# Fitting a minibinder to a helix of a Prp19/Pso4-like protein

An exposed helix offers a binder little to reach into. The site on this Streptomyces Prp19/Pso4-like protein is a strip of leucine, valine, isoleucine and alanine, flanked by polar and charged side chains. The chemical problem is to cover that greasy strip while accommodating the groups at its edges.

Target sequence: MNRATAVLAEWDNRLGRSPAGLHDQHQQEEITRLRRQLRGIRQERQRLQQQVDAAAIVIATLLAENAALREQPTNRSDVVVPLPLARRG

Starting binder, 93 residues: SAERIIEESGLSEEQKERFRVIVRAFENLRAARRKGGALGAHAATLLRRLLRFMEEAIDQEERQIKRRGSASSTTKRILRVLKRLYRLFKRAA

Predicted structure:
């Protein structure tokens, strides 16, 4: 290992113990905490969206059920007409 | 109140429960809006969308009834409850 490589390796080791290295650990912990907060907010936004979608479906269902009932006036015919033999003709 | 409107409707228990889903969605969005921030702004947007959807659904159903010239008693009750809830929600929003 040449001298430049040894100096760089020593510099890397020192960053882990220096005040700058401790600062980086604090920043990493803060980033992790912020990511958890963002995930929680996204989950709440999704939950609220799902509630609105469910309400919209329920409104549509209430109105459609009654429209479908209104659209079936002739399918209730229960008359069974005797076969063509009744034609007498 | 929303509960009284639903209870006095004369609808089946199944239909009443469907209206309670709508009421709960509205109340949860109001609660989220009161919290403020980005979540509160999102909840406010969703409240406006729900109200617009209700208004459009009511208007569309009234146009269908006018075109047909009639509506069943159940349809009239459902529409009446939906309109009363819409007015209550608009005032509370």
């Amino acid at each position: 290992m040449n001298r430049a490589t040894a100096v760089l390796a020593e510099w890397d080791n020192r960053l882990g113990r220096s005040p700058a290295g401790l600062h980086d650990q604090h920043q990493q912990e803060e980033i992790t905490r912020l990511r958890r907060q963002l995930r929680g907010i996204r989950q709440e936004r999704q939950r609220l969206q799902q509630q609105v979608d469910a309400a919209a479906i329920v409104i549509a269902t209430l109105l459609a059920e009654n429209a479908a009932l209104r659209e079936q006036p002739t399918n209730r015919s229960d008359v069974v007409v005797p076969l063509p033999l009744a034609r007498r003709g | 109140s929303a509960e009284r409107i639903i209870e006095e409707s004369g609808l089946s228990e199944e239909q009443k429960e469907r209206f309670r889903v709508i009421v709960r969605a509205f109340e949860n969005l109001r609660a989220a809006r009161r919290k403020g921030g980005a979540l509160g702004a999102h909840a406010a947007t969703l409240l406006r969308r729900l109200l617009r959807f209700m208004e459009e659904a009511i208007d569309q159903e009234e146009r269908q009834i006018k075109r047909r010239g009639s509506a069943s008693s159940t349809t009239k009750r459902i529409l009446r409850v939906l309109k009363r809830l819409y007015r209550l929600f608009k005032r509370a929003a």

Binder helices 2 and 3 run along the strip, and helix 4 meets one end. All mutations are in the binder, and each design is made from the running best and compared with it. Structures and binding effects alike come from building and evaluating computer models, not from measurement.

## Design 1: R18L/R68F

Computed binding is essentially unchanged, so the starting binder remains the running best. In binder helix 2, leucine covers target V58 and L62 as R18 did, but gives up the salt bridge to target E65. In helix 3, F68 packs against target R70, removing a close pair of positive charges. Gain and loss may cancel.

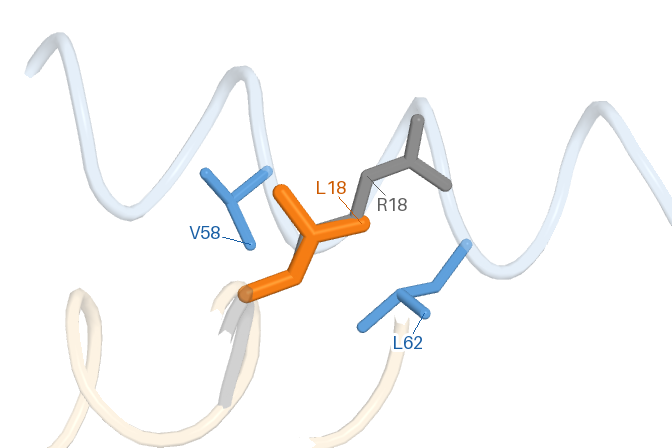
R18L near target V58 and L62, with the old side chain gray, the new one orange and target residues blue. These views use one predicted model apiece and draw its polar contacts as dashes; the description keeps to bonds found in a majority of the models.

## Design 2: N28T/H42E

This pair is computed to be neutral and is set aside. Binder T28 keeps asparagine's hydrogen bond and packing with target Q51. At binder position 42 in helix 3, a salt bridge replaces the hydrogen bond to target R45. Solvent-exposed ion pairs often gain little, because water already serves both partners well.

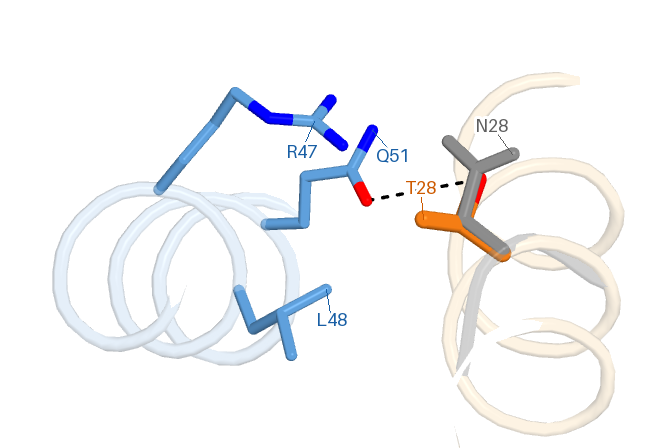
N28T beside target R47, L48 and Q51.

## Design 3: L29P/A57V

Computed binding holds about level, and neither mutation is kept. Proline in binder helix 2 retains contact with target L48 but loses V52. In helix 3, V57 packs against target I59, and binder L50 and M54 also gain contacts. This repacking may compensate for a residue that usually strains helices.

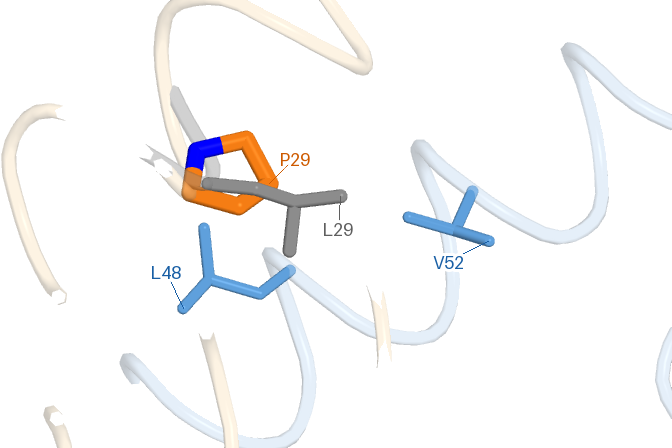
L29P with target L48 and V52.

## Design 4: L29I/L46F

The computed effect is negligible, leaving the running best in place. Binder I29 keeps target V52 but loses L48. The larger F46 in helix 3 still covers target L48, Q49 and V52, and picks up R45 while binder L39 lets it go. Hydrophobic coverage seems mostly to be redistributed.

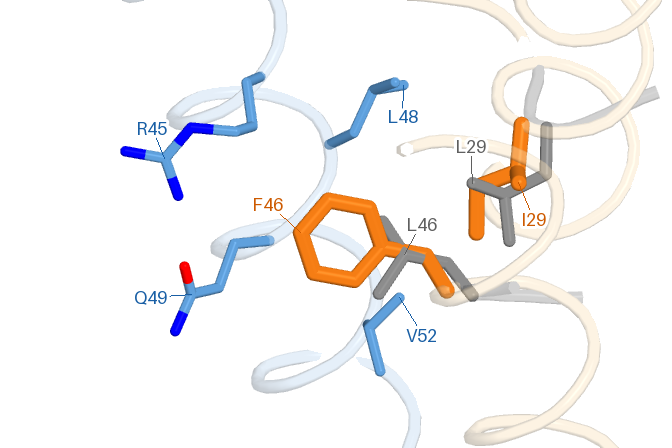
L46F and L29I around target R45, L48, Q49 and V52.

## Design 5: R18W/F53H

The combination is computed to be unfavorable and is dropped. Binder W18 adds packing on target T61 but forfeits the E65 salt bridge. In helix 3, H53 retains target A56 and loses I59, as does binder L82. Putting a polar ring beside the strip and uncovering I59 is a plausible cost, though tryptophan may contribute.

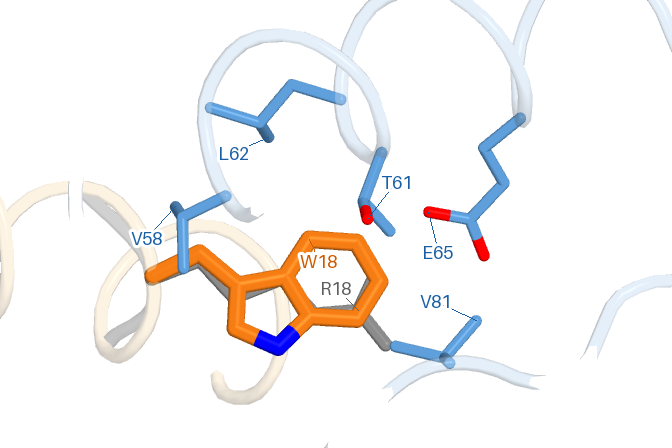
R18W with target V58, T61, L62, E65 and V81.

## Design 6: L29F/F53S

Computed binding goes down sharply, and the pair is rejected. The model cannot place the binder reliably, so the new contacts are unknown. Phenylalanine may crowd target L48 and V52, where binder L29 sat, while serine probably leaves target A56 and I59 poorly covered.

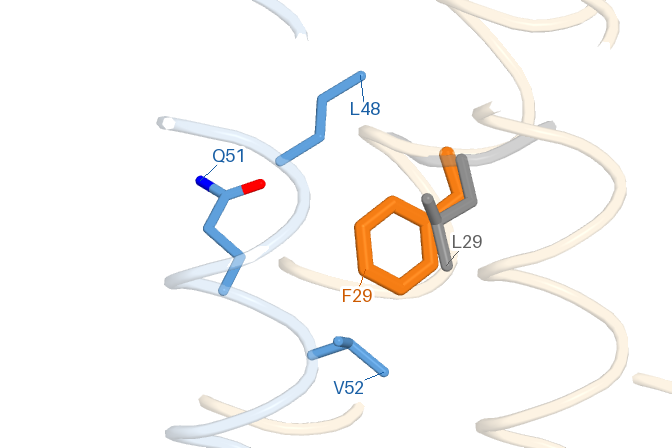
L29F in the region of target L48, Q51 and V52.

## Design 7: R18P/L82A

These mutations are computed to be strongly unfavorable and are discarded. Again, no dependable binding geometry emerges. Proline lacks a backbone NH and could distort binder helix 2 opposite target V58 and L62. Alanine in helix 4 removes most of a side chain that touched target I59 and may also support the fold.

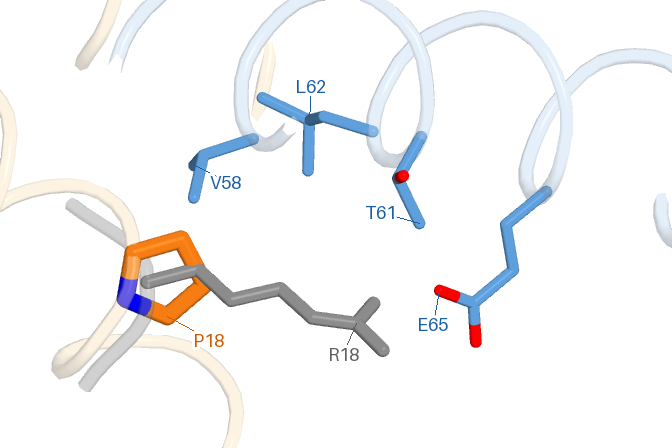
R18P near target V58, T61, L62 and E65.

## Design 8: H42F/L47I

Computed binding goes up, and this design becomes the running best. Binder F42 loses histidine's hydrogen bond to target R45 but still packs against it. An aromatic face suits arginine, whether along its aliphatic stem or against its cationic tip. Binder position 47 makes no persistent target contact before or after, but could adjust the fold, so the credit cannot be divided.

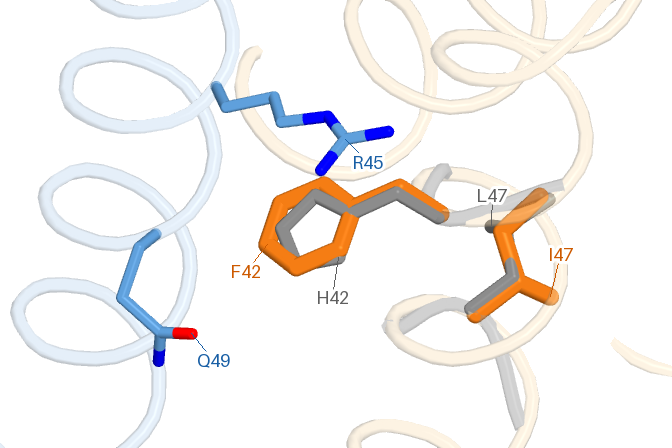
H42F and L47I with target R45 and Q49.

## Design 9: R18S/S70H

Computed binding hardly moves, and the running best stands. Binder S18 keeps only target L62, giving up V58 and the E65 salt bridge. Binder position 70 lies in a loop with no lasting target contact in either form. The arginine therefore looks less important than its contacts suggest.

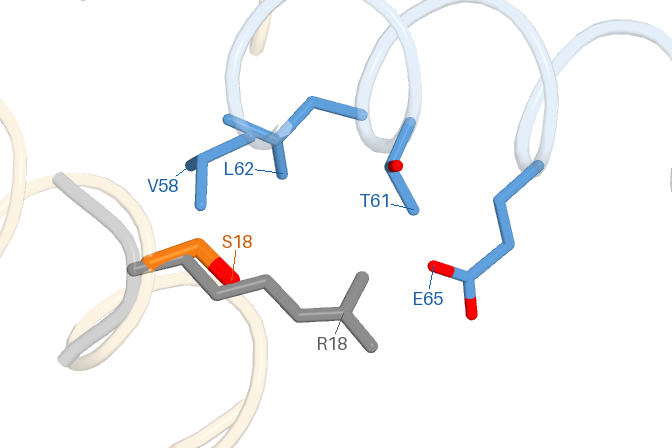
R18S beside target V58, T61, L62 and E65.

## Design 10: R18L/F42L

This pair is computed to be unfavorable, so binder R18 and F42 stay. L18 again keeps the packing and loses the salt bridge, L42 still touches target R45, and binder I22 loses target A55. Because R18L was tolerated in design 1, suspicion falls on losing the aromatic ring, although the accompanying mutations differ.

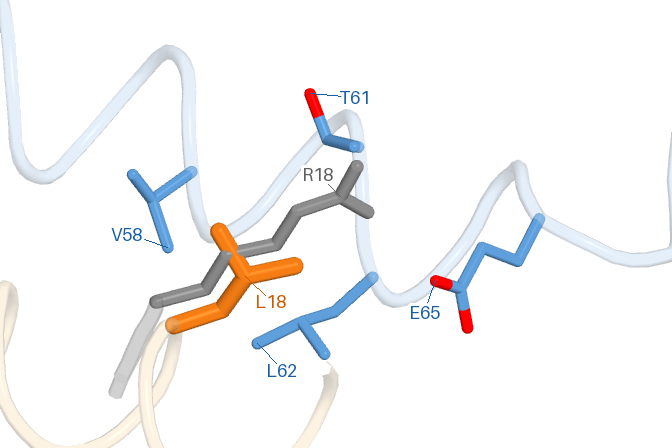
R18L with target V58, T61, L62 and E65.

## Design 11: A32H/L46D

Computed binding falls steeply, and both mutations are abandoned. In binder helix 2, H32 keeps target L48 and adds a hydrogen bond to E44. Binder D46 forms a salt bridge with target R45 and still touches V52, but loses L48 and Q49. The new polar interactions probably cannot repay the cost of stripping water from a carboxylate beside the hydrophobic strip.

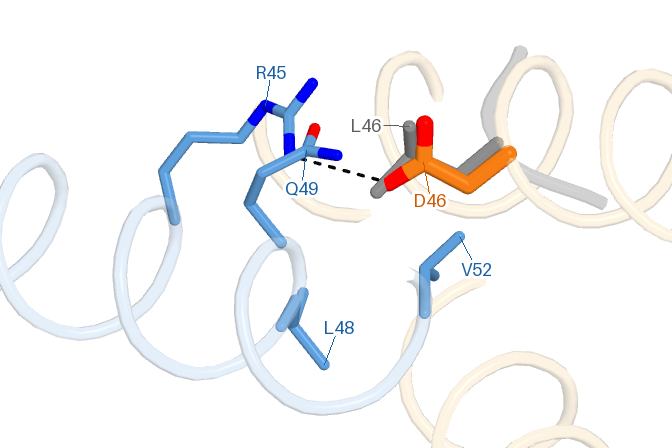
L46D among target R45, L48, Q49 and V52.

## Design 12: R49D/T75S

The result is computed to be neutral and is not carried forward. Binder R49 in helix 3 only grazed the target, whereas D49 pairs with R88 in the target's tail. In helix 4, S75 packs against target N66, which threonine merely brushed. Other contacts shift both ways, with binder A57 gaining target L63 and binder L82 losing target I59.

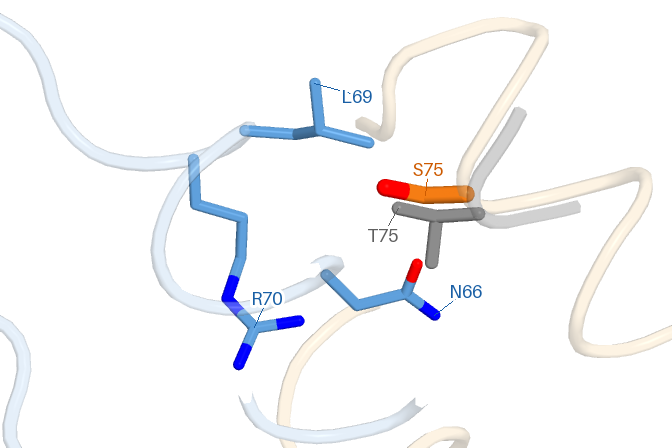
T75S near target N66, L69 and R70.

## Design 13: R52K/I78V

Computed binding stays about the same, as does the running best. Binder position 52 keeps its charge and remains without a stable target contact. In helix 4, shortening I78 to valine reduces its packing on target L62 and N66 to a glancing touch, apparently at little cost.

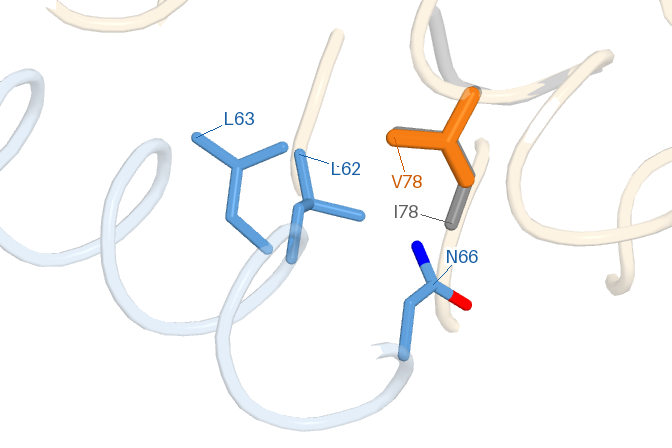
I78V opposite target L62, L63 and N66.

## Design 14: R18A/I78V

There is no appreciable computed change, and the pair is left behind. Binder A18 touches only target L62, and V78 again falls short of firm packing. Together with designs 9 and 13, this suggests that neither original side chain is essential, perhaps because binder F19 also covers target L62.

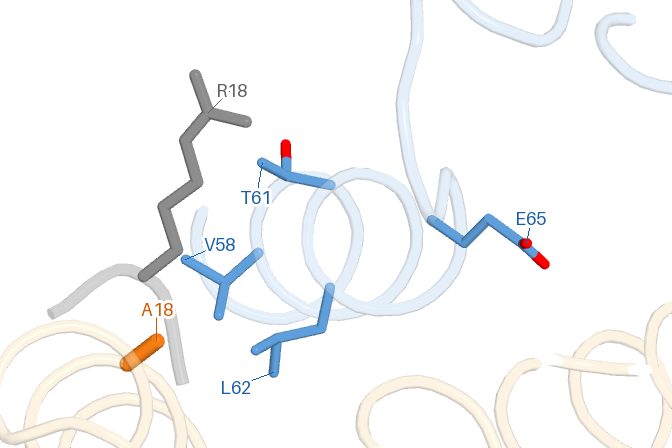
R18A with target V58, T61, L62 and E65.

## Design 15: Q60I/Q64W

Computed binding goes down, so both glutamines stay in binder helix 3. Each only skimmed the target. I60 finds no consistent partner, while W64 packs against target R70. The contacts do not explain the decline, but they show that adding an aromatic ring beside an arginine guarantees nothing.

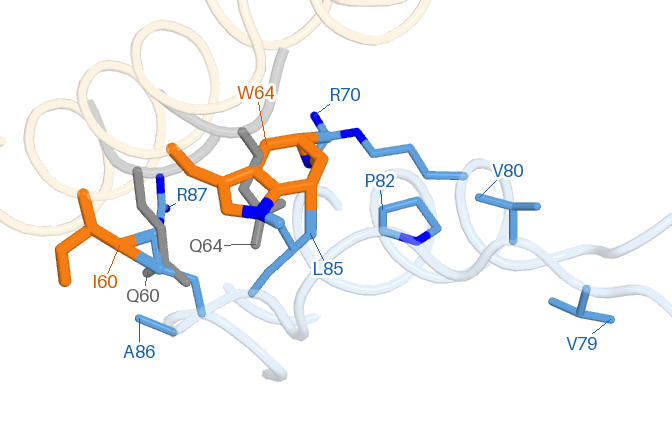
Q64W and Q60I with target R70, V79, V80, P82, L85, A86 and R87.

## Design 16: F53I/T75V

The pair is computed to be favorable and becomes the running best. Binder I53 keeps target I59 while shedding phenylalanine's contacts with target A56 and tail residues P82, L83 and P84. Valine replaces threonine's hydroxyl with a methyl, and binder V75 packs against target N66 and L69. Binder Q15 gains a hydrogen bond to target E65, and binder A57 reaches target L63, though binder L82 loses I59. A closer fit along the helix may explain the gain, but neither mutation is tested alone.

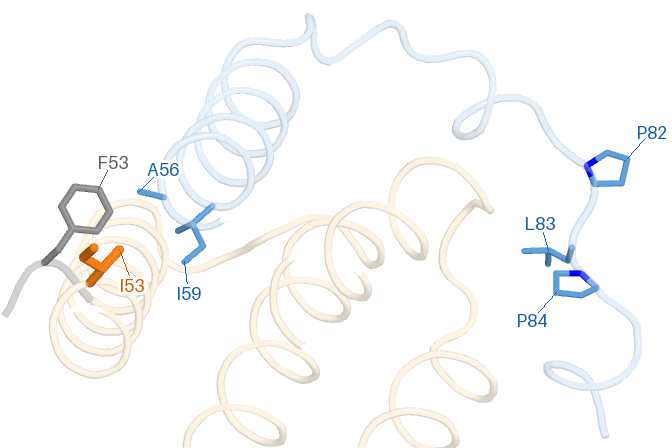
F53I with target A56, I59, P82, L83 and P84.

## What the target asks of a binder

The best design overall is design 16, carrying H42F/L47I/F53I/T75V. Its interface is modelled with confidence, and its predicted binding is far better than that of the starting binder.

Final sequence: SAERIIEESGLSEEQKERFRVIVRAFENLRAARRKGGALGAFAATLIRRLLRIMEEAIDQEERQIKRRGSASSTVKRILRVLKRLYRLFKRAA

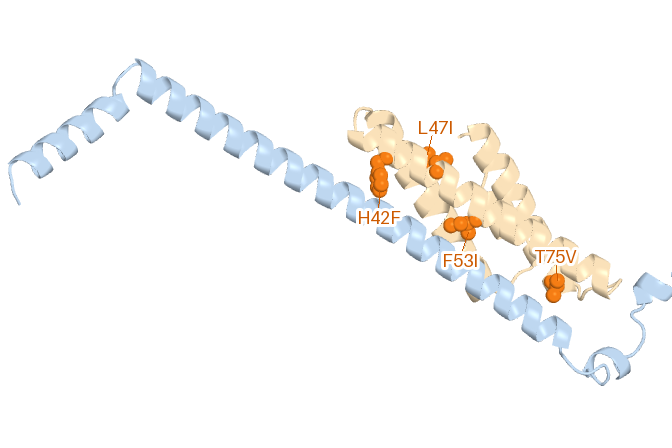
The final complex, with the target pale blue, the binder pale orange and the side chains that differ from the start as orange spheres.

The predictions favor continuous nonpolar coverage of the strip. Binder L29 and L46 cover target L48 and V52, binder I22 and I53 meet target I59, and binder F19 and V21 cover target L62 and V58, respectively. At the ends, the favored designs place aromatic F42 against target R45 and compact, nonpolar V75 against target N66 and L69.

Polar partners belong at the edges, where binder N28 hydrogen-bonds to target Q51 and binder E61 engages target N66 and R70. Binder position 18 tolerates small side chains and position 78 accepts valine, while designs with new salt bridges bring no predicted gain.

Since every mutation came with a partner, the warnings are inferences. The predictions argue against a charge at binder position 46, a polar residue at 53, and hydrophobic bulk at 60 and 64. They also disfavor phenylalanine at 29 combined with serine at 53, and proline at 18 combined with trimming L82.